A binder for this site on a START domain-containing protein from Paramecium faces a mixed chemical problem. Hydrophobic side chains project from a loop and a neighbouring helix, among charged residues and polar backbone groups. Covering the former releases water favorably, but burying the latter without partners costs energy.

Target sequence: MIQQENFTEQQIQQYDQQADQAIQQFQQILPLTPENKWELHSDKNGFKIHLRPDKDTGLNFSRGEGFLPYTIDQIMDVLNQVENAEKFDELCEKACLIQKIRDDLLIFYQRLKDMFIVVSGRDFVILQKRQKIGNQLWVVGKSIELASRPPVKGKVRGELKLGGWLLEEKEGGTQVIYMTWGDPKGNLPAKAVNFASSAQGQVVERLKKFMDQKHGKK

Starting minibinder: SSDLDAFENAVDGLKAGDDTFSFNVNDFDIDAIDVSDDYFEKLIKIFNKLKELEKDDEFFNSLSESQLSKLFQMNQFYNKIAKKYEKKKAAEQ

All structures and binding outcomes here are computed predictions, and none comes from an assay. Each variant is made from and compared with the baseline, the best design so far, which changes only where stated. Mutations are always in the binder; His41 and the residues named from 90 upward are the target's.

## Variant 1

Problem: Assess whether N61E damages binding.

Solution: It doesn't; predicted binding is stable. In helix 3, Asn61 grazes target Pro189 and Lys191. Glu61 hydrogen-bonds to Lys191, but through its backbone, which does not require glutamate.

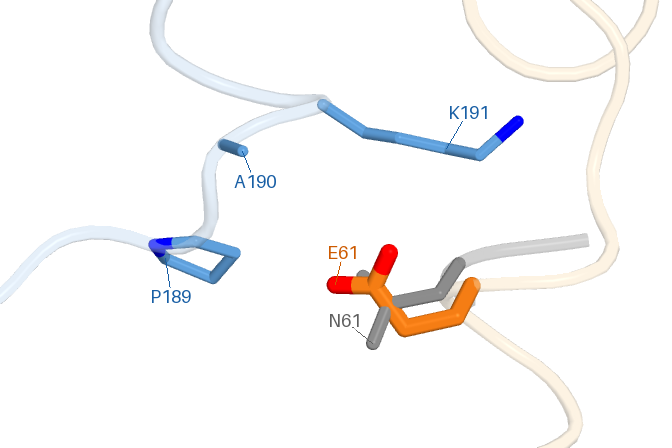
N61E beside Pro189, Ala190 and Lys191, with the old side chain gray, the new orange and target residues blue. Here and below, any dashes link polar atoms that lie close in one sampled model; the discussion ignores those that don't recur across predictions.

## Variant 2

Problem: Would L71E with F72W make a stronger or weaker candidate?

Solution: Much weaker, the prediction suggests. In helix 4, Glu71 replaces leucine against target Phe116. Trp72 keeps phenylalanine's contacts, adding Lys113 and a hydrogen bond to Glu90, but binder Gln73 and Gln76 lose hydrogen bonds. Buried charge, added bulk or both may be responsible.

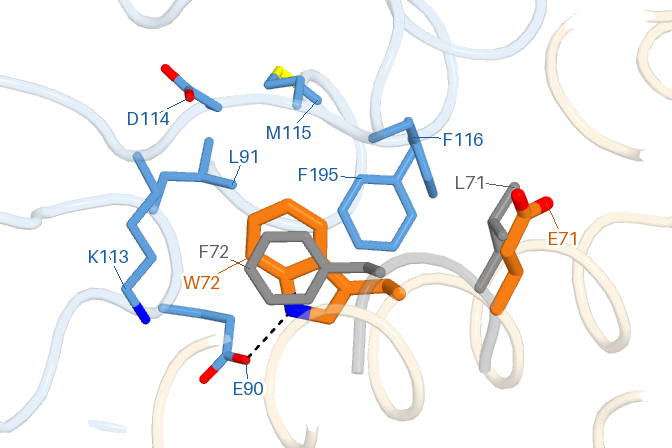
L71E and F72W near target Glu90, Lys113 and Phe116.

## Variant 3

Problem: Rate E54D with K55I as positive, negative or null for affinity.

Solution: Strongly negative, as modelled. In helix 2, Glu54 lies against target Phe116 and Ile117 and hydrogen-bonds to the Ile117 backbone, while Lys55 is peripheral. Aspartate may be too short, but the variant cannot be placed reliably, so the cause is uncertain.

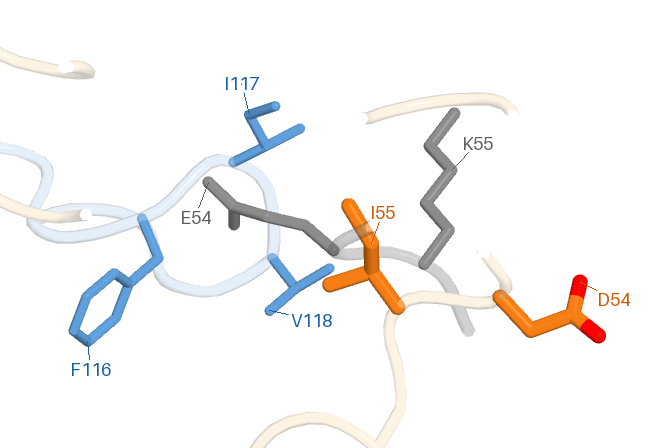
E54D and K55I overlaid on the baseline pose, beside target Phe116, Ile117 and Val118.

## Variant 4

Problem: What happens to binding with K51T?

Solution: It is predicted to stay roughly unchanged. Lysine and threonine both touch target Ile117 from helix 2. A new salt bridge between binder Lys83 and target Glu93 brings no evident benefit.

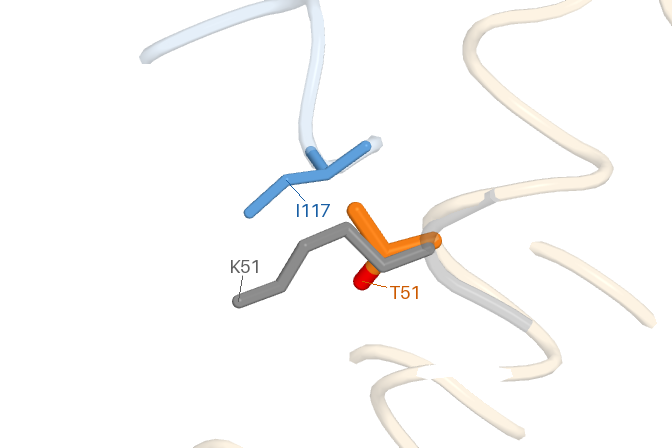
K51T beside target Ile117.

## Variant 5

Problem: Assess whether F47K with S69Q damages binding.

Solution: It doesn't; predicted binding improves, and this becomes the baseline. Lys47 in helix 2 keeps phenylalanine's contact with target Ile117. In helix 4, Ser69 only brushes Phe195, whereas the longer Gln69 rests on it and hydrogen-bonds to Glu90. Binder Leu50 gains Ile117 and Glu54 bonds to the Val118 backbone, though Phe72 leaves Phe116. Neither mutation can be credited alone.

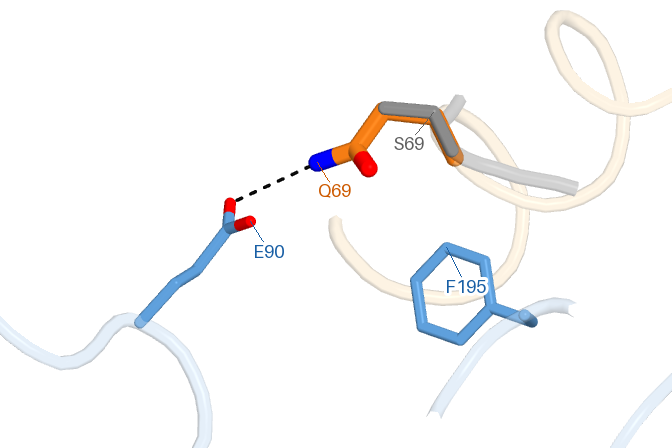
S69Q beside target Glu90 and Phe195.

## Variant 6

Problem: Would L71A make a stronger or weaker candidate?

Solution: Stronger, by prediction, so it is carried forward. Alanine still touches target Phe116, while binder Asn75 now meets Ile117 and hydrogen-bonds to the Phe116 backbone. The smaller side chain probably lets this loop settle against helix 4.

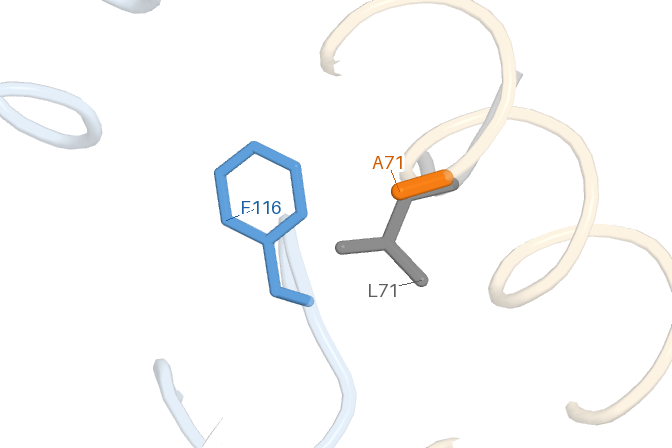
L71A beside target Phe116.

## Variant 7

Problem: Rate E54S as positive, negative or null for affinity.

Solution: Negative, as computed. Serine keeps only the contact with target Val118, apparently too short to make glutamate's hydrogen bonds to the Ile117 and Val118 backbone. Binder Leu68 also loses Phe195.

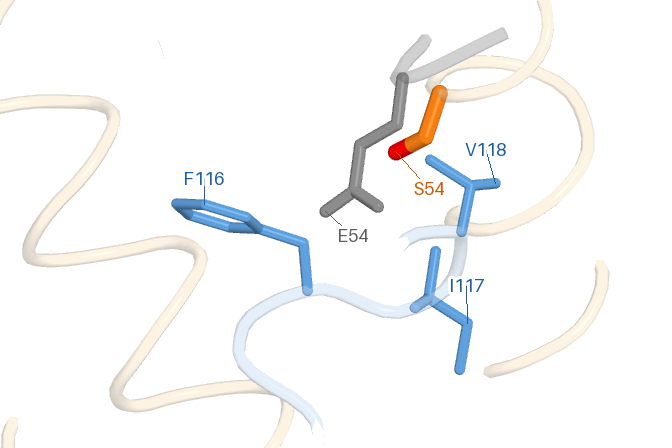
E54S beside target Phe116, Ile117 and Val118.

## Variant 8

Problem: What happens to binding with E54F?

Solution: Predicted binding weakens. The ring keeps contact with target Phe116 and Ile117 but cannot reproduce glutamate's hydrogen bonds, suggesting that hydrophobic contact is an inadequate substitute.

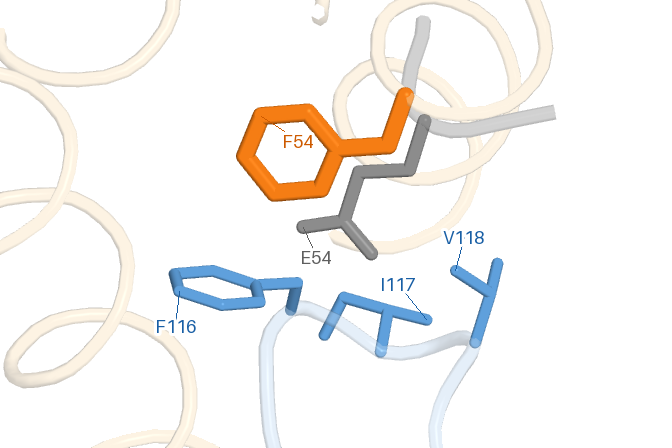
E54F beside target Phe116, Ile117 and Val118.

## Variant 9

Problem: Assess whether L68F damages binding.

Solution: It does; predicted binding suffers badly. In helix 4, either residue meets target Phe116, Lys191 and Phe195, though binder Phe60 now loses Lys191. Crowding is plausible, but the contacts hardly explain so large a penalty.

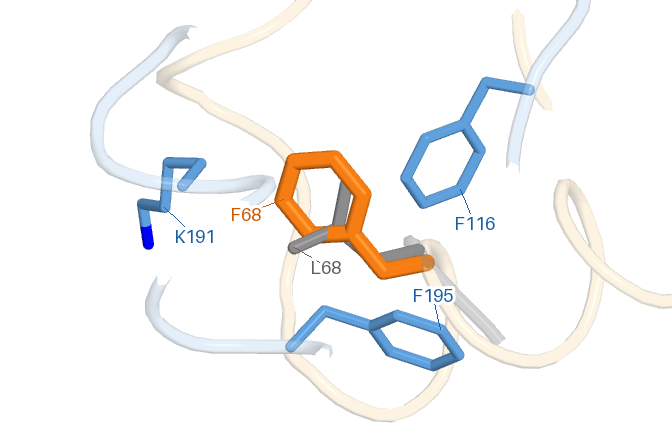
L68F among target Phe116, Lys191 and Phe195.

## Variant 10

Problem: Would K51L with A71G make a stronger or weaker candidate?

Solution: Neither; it is modelled as equivalent. Leu51 preserves the contact with target Ile117. Gly71 largely gives up Phe116, and binder Asn75 loses its bond to that residue's backbone, without evident net cost.

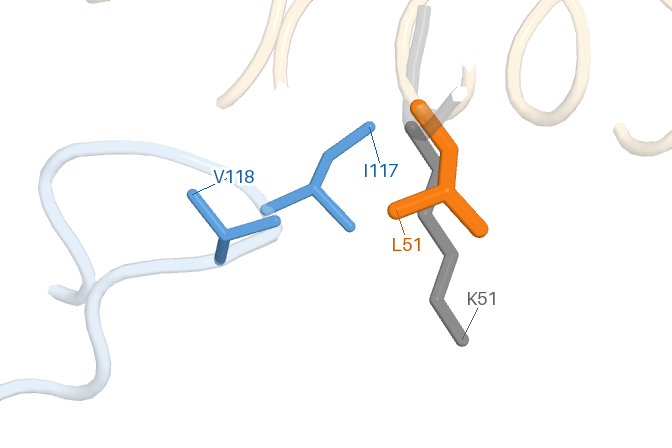
K51L beside target Ile117 and Val118.

## Variant 11

Problem: Rate F72Y as positive, negative or null for affinity.

Solution: Null, by prediction. Tyrosine keeps target Glu90, Leu91, Met115 and Phe195, adds Phe116 and hydrogen-bonds to Glu90. Binder Gln73 loses its own bond to Glu90, so the changes may cancel.

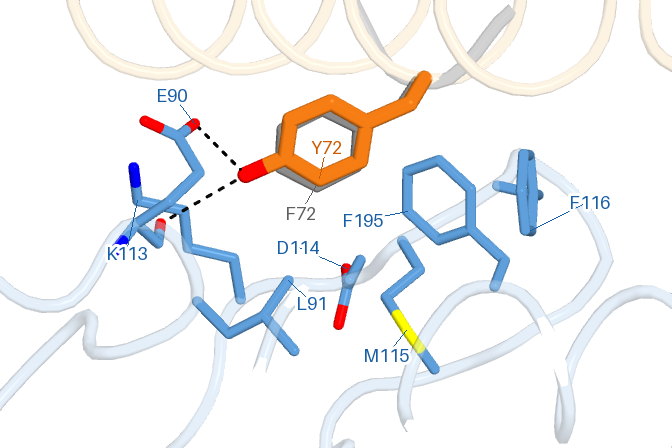
F72Y among target Glu90, Leu91, Met115, Phe116 and Phe195.

## Variant 12

Problem: What happens to binding with E54K?

Solution: It is expected to get much weaker. Lysine touches target Ile117 and Val118 without hydrogen-bonding, probably because it cannot accept bonds from backbone NH groups as glutamate can. Binder Lys51 and Phe60 also lose contacts.

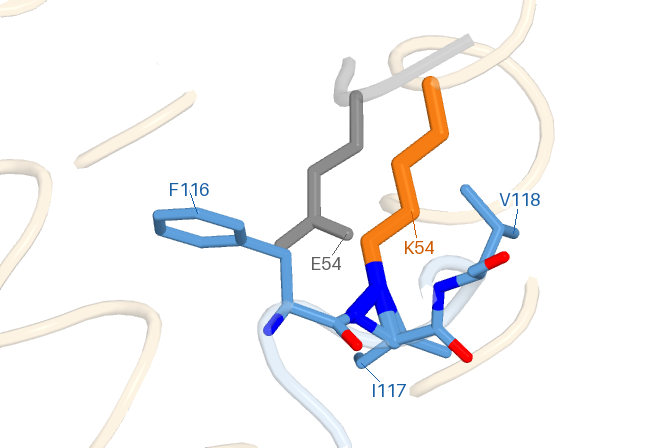
E54K beside target Phe116, Ile117 and Val118.

## Variant 13

Problem: Assess whether K45S with E54L damages binding.

Solution: It does; predicted binding suffers. Position 45 in helix 2 has no lasting target contact either way. Leu54 touches target Phe116 and Val118 but forfeits the backbone hydrogen bonds, a plausible cause that this pair does not isolate.

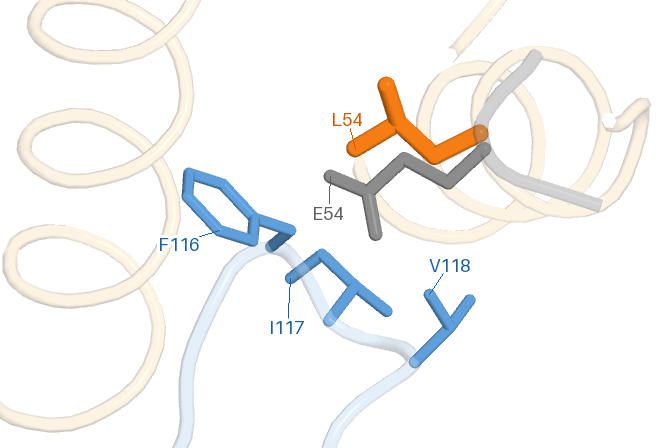
E54L beside target Phe116, Ile117 and Val118.

## Variant 14

Problem: Would K47W with K55F make a stronger or weaker candidate?

Solution: Far weaker, as modelled. Trp47 retains target Ile117, and the once peripheral position 55 now covers Ile117 and Val118. However, binder Lys51 loses Ile117, while Glu54 loses Phe116 and its bond to Ile117. The added bulk may displace the loop.

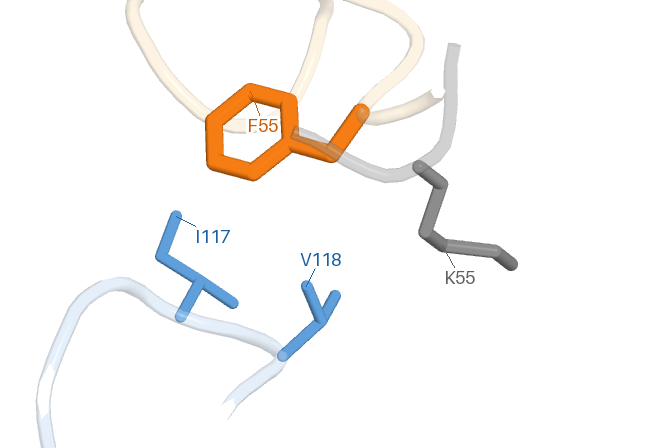
K55F beside target Ile117 and Val118.

## Variant 15

Problem: Rate N75T as positive, negative or null for affinity.

Solution: Positive, as computed, making this the baseline. In helix 4, Asn75 hydrogen-bonds to the target backbone at Asp114 and Phe116. Thr75 bonds at Ile117 instead and nestles along Asp114 through Ile117, while binder Asn79 gains a bond to Asp114. Threonine's hydroxyl and methyl groups seem to suit this partly polar, partly greasy loop.

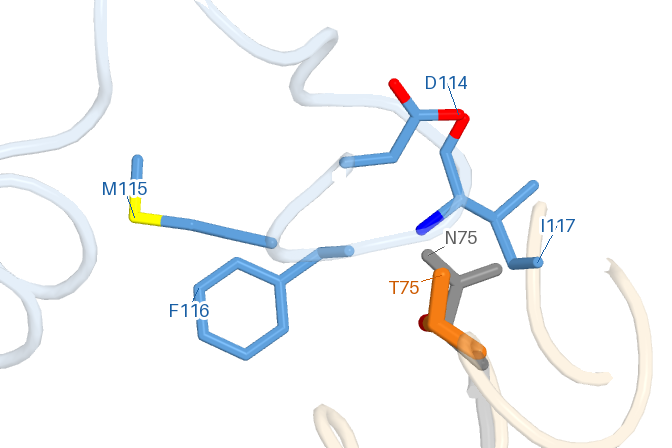
N75T beside target Asp114, Met115, Phe116 and Ile117.

## Variant 16

Problem: What happens to binding with S36M?

Solution: Little change is predicted. Neither residue at this loop position steadily touches the target. Elsewhere, binder Phe72 gains Lys113 and Glu65 loses its bond to target His41.

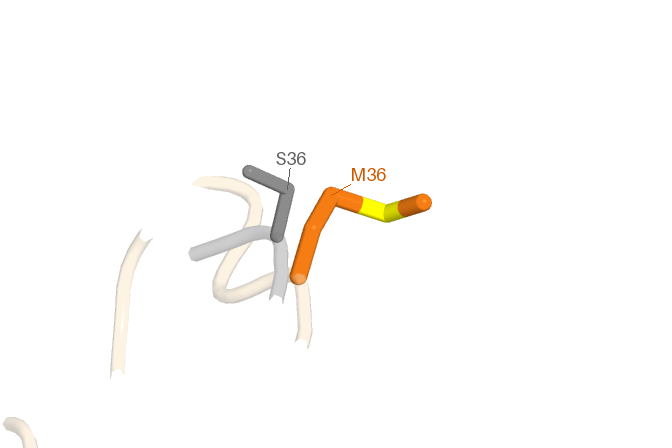
S36M, with no target residue close enough to draw.

## Variant 17

Problem: Assess whether E54F with Q76Y damages binding.

Solution: It does; predicted binding suffers greatly. Phe54 again lacks glutamate's hydrogen bonds. In helix 4, Tyr76 keeps target Lys113 but drops glutamine's bond to the Asp114 backbone, and binder Thr75 and Asn79 also lose Asp114. The loop probably loosens at both ends.

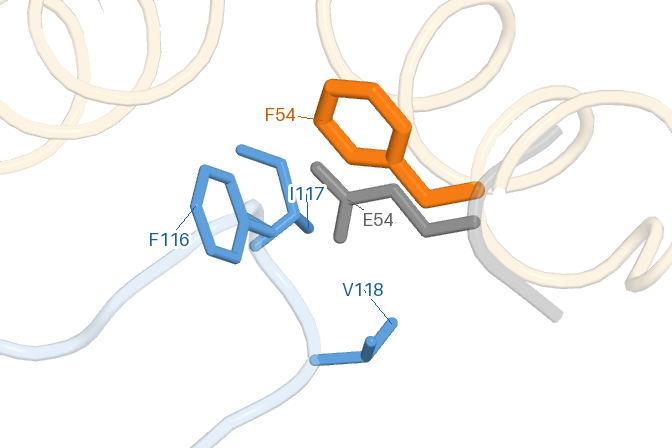
E54F beside target Phe116, Ile117 and Val118.

## Variant 18

Problem: Would A71G make a stronger or weaker candidate?

Solution: Neither; the predictions are about equal. Glycine only skims target Met115 and Phe116, while binder Phe72 gains Lys113. Alanine's contact with Phe116 seems to matter less than leaving room.

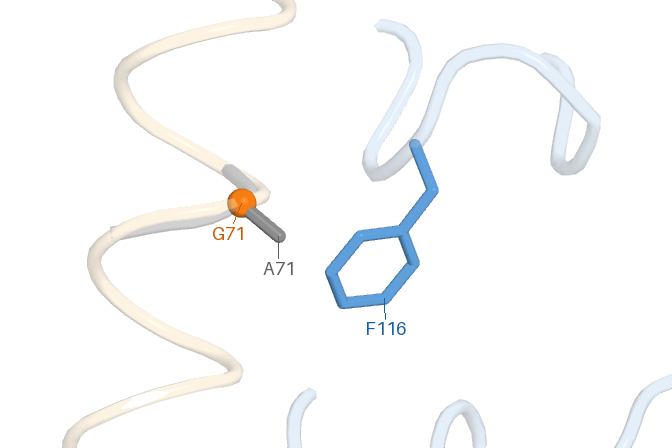
A71G beside target Phe116.

## What the target wants

The best design is variant 15, carrying F47K, S69Q, L71A and N75T, and it is predicted to bind far better than the start.

Final sequence: SSDLDAFENAVDGLKAGDDTFSFNVNDFDIDAIDVSDDYFEKLIKIKNKLKELEKDDEFFNSLSESQLQKAFQMTQFYNKIAKKYEKKKAAEQ

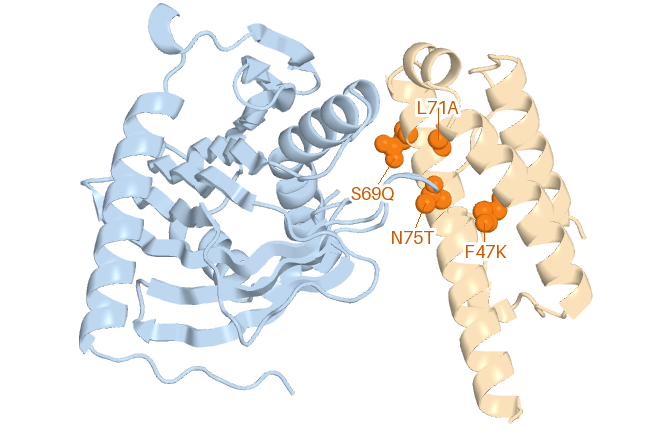
The final complex, with the target pale blue, the binder pale orange and side chains that differ from the start as orange spheres.

The predictions favor holding the target's Asp114 to Val118 loop between binder helices 2 and 4, covering its hydrophobic side chains while hydrogen-bonding to its backbone. That calls for glutamate at binder position 54, apparently for its reach and acceptor oxygens, threonine at 75 and a small residue at 71, with Gln76 supplying a further backbone bond.

Binder Phe60, Leu68 and Phe72 cover the hydrophobic surface around target Phe116 and Phe195, while Gln69 and Gln73 engage Glu90. Tyrosine is tolerated at 72, as are the mutations tried at 36, 51 and 61. The predictions disfavor replacing Glu54, enlarging Leu68 to phenylalanine, pairing large aromatics at 47 and 55, and combining glutamate at 71 with tryptophan at 72.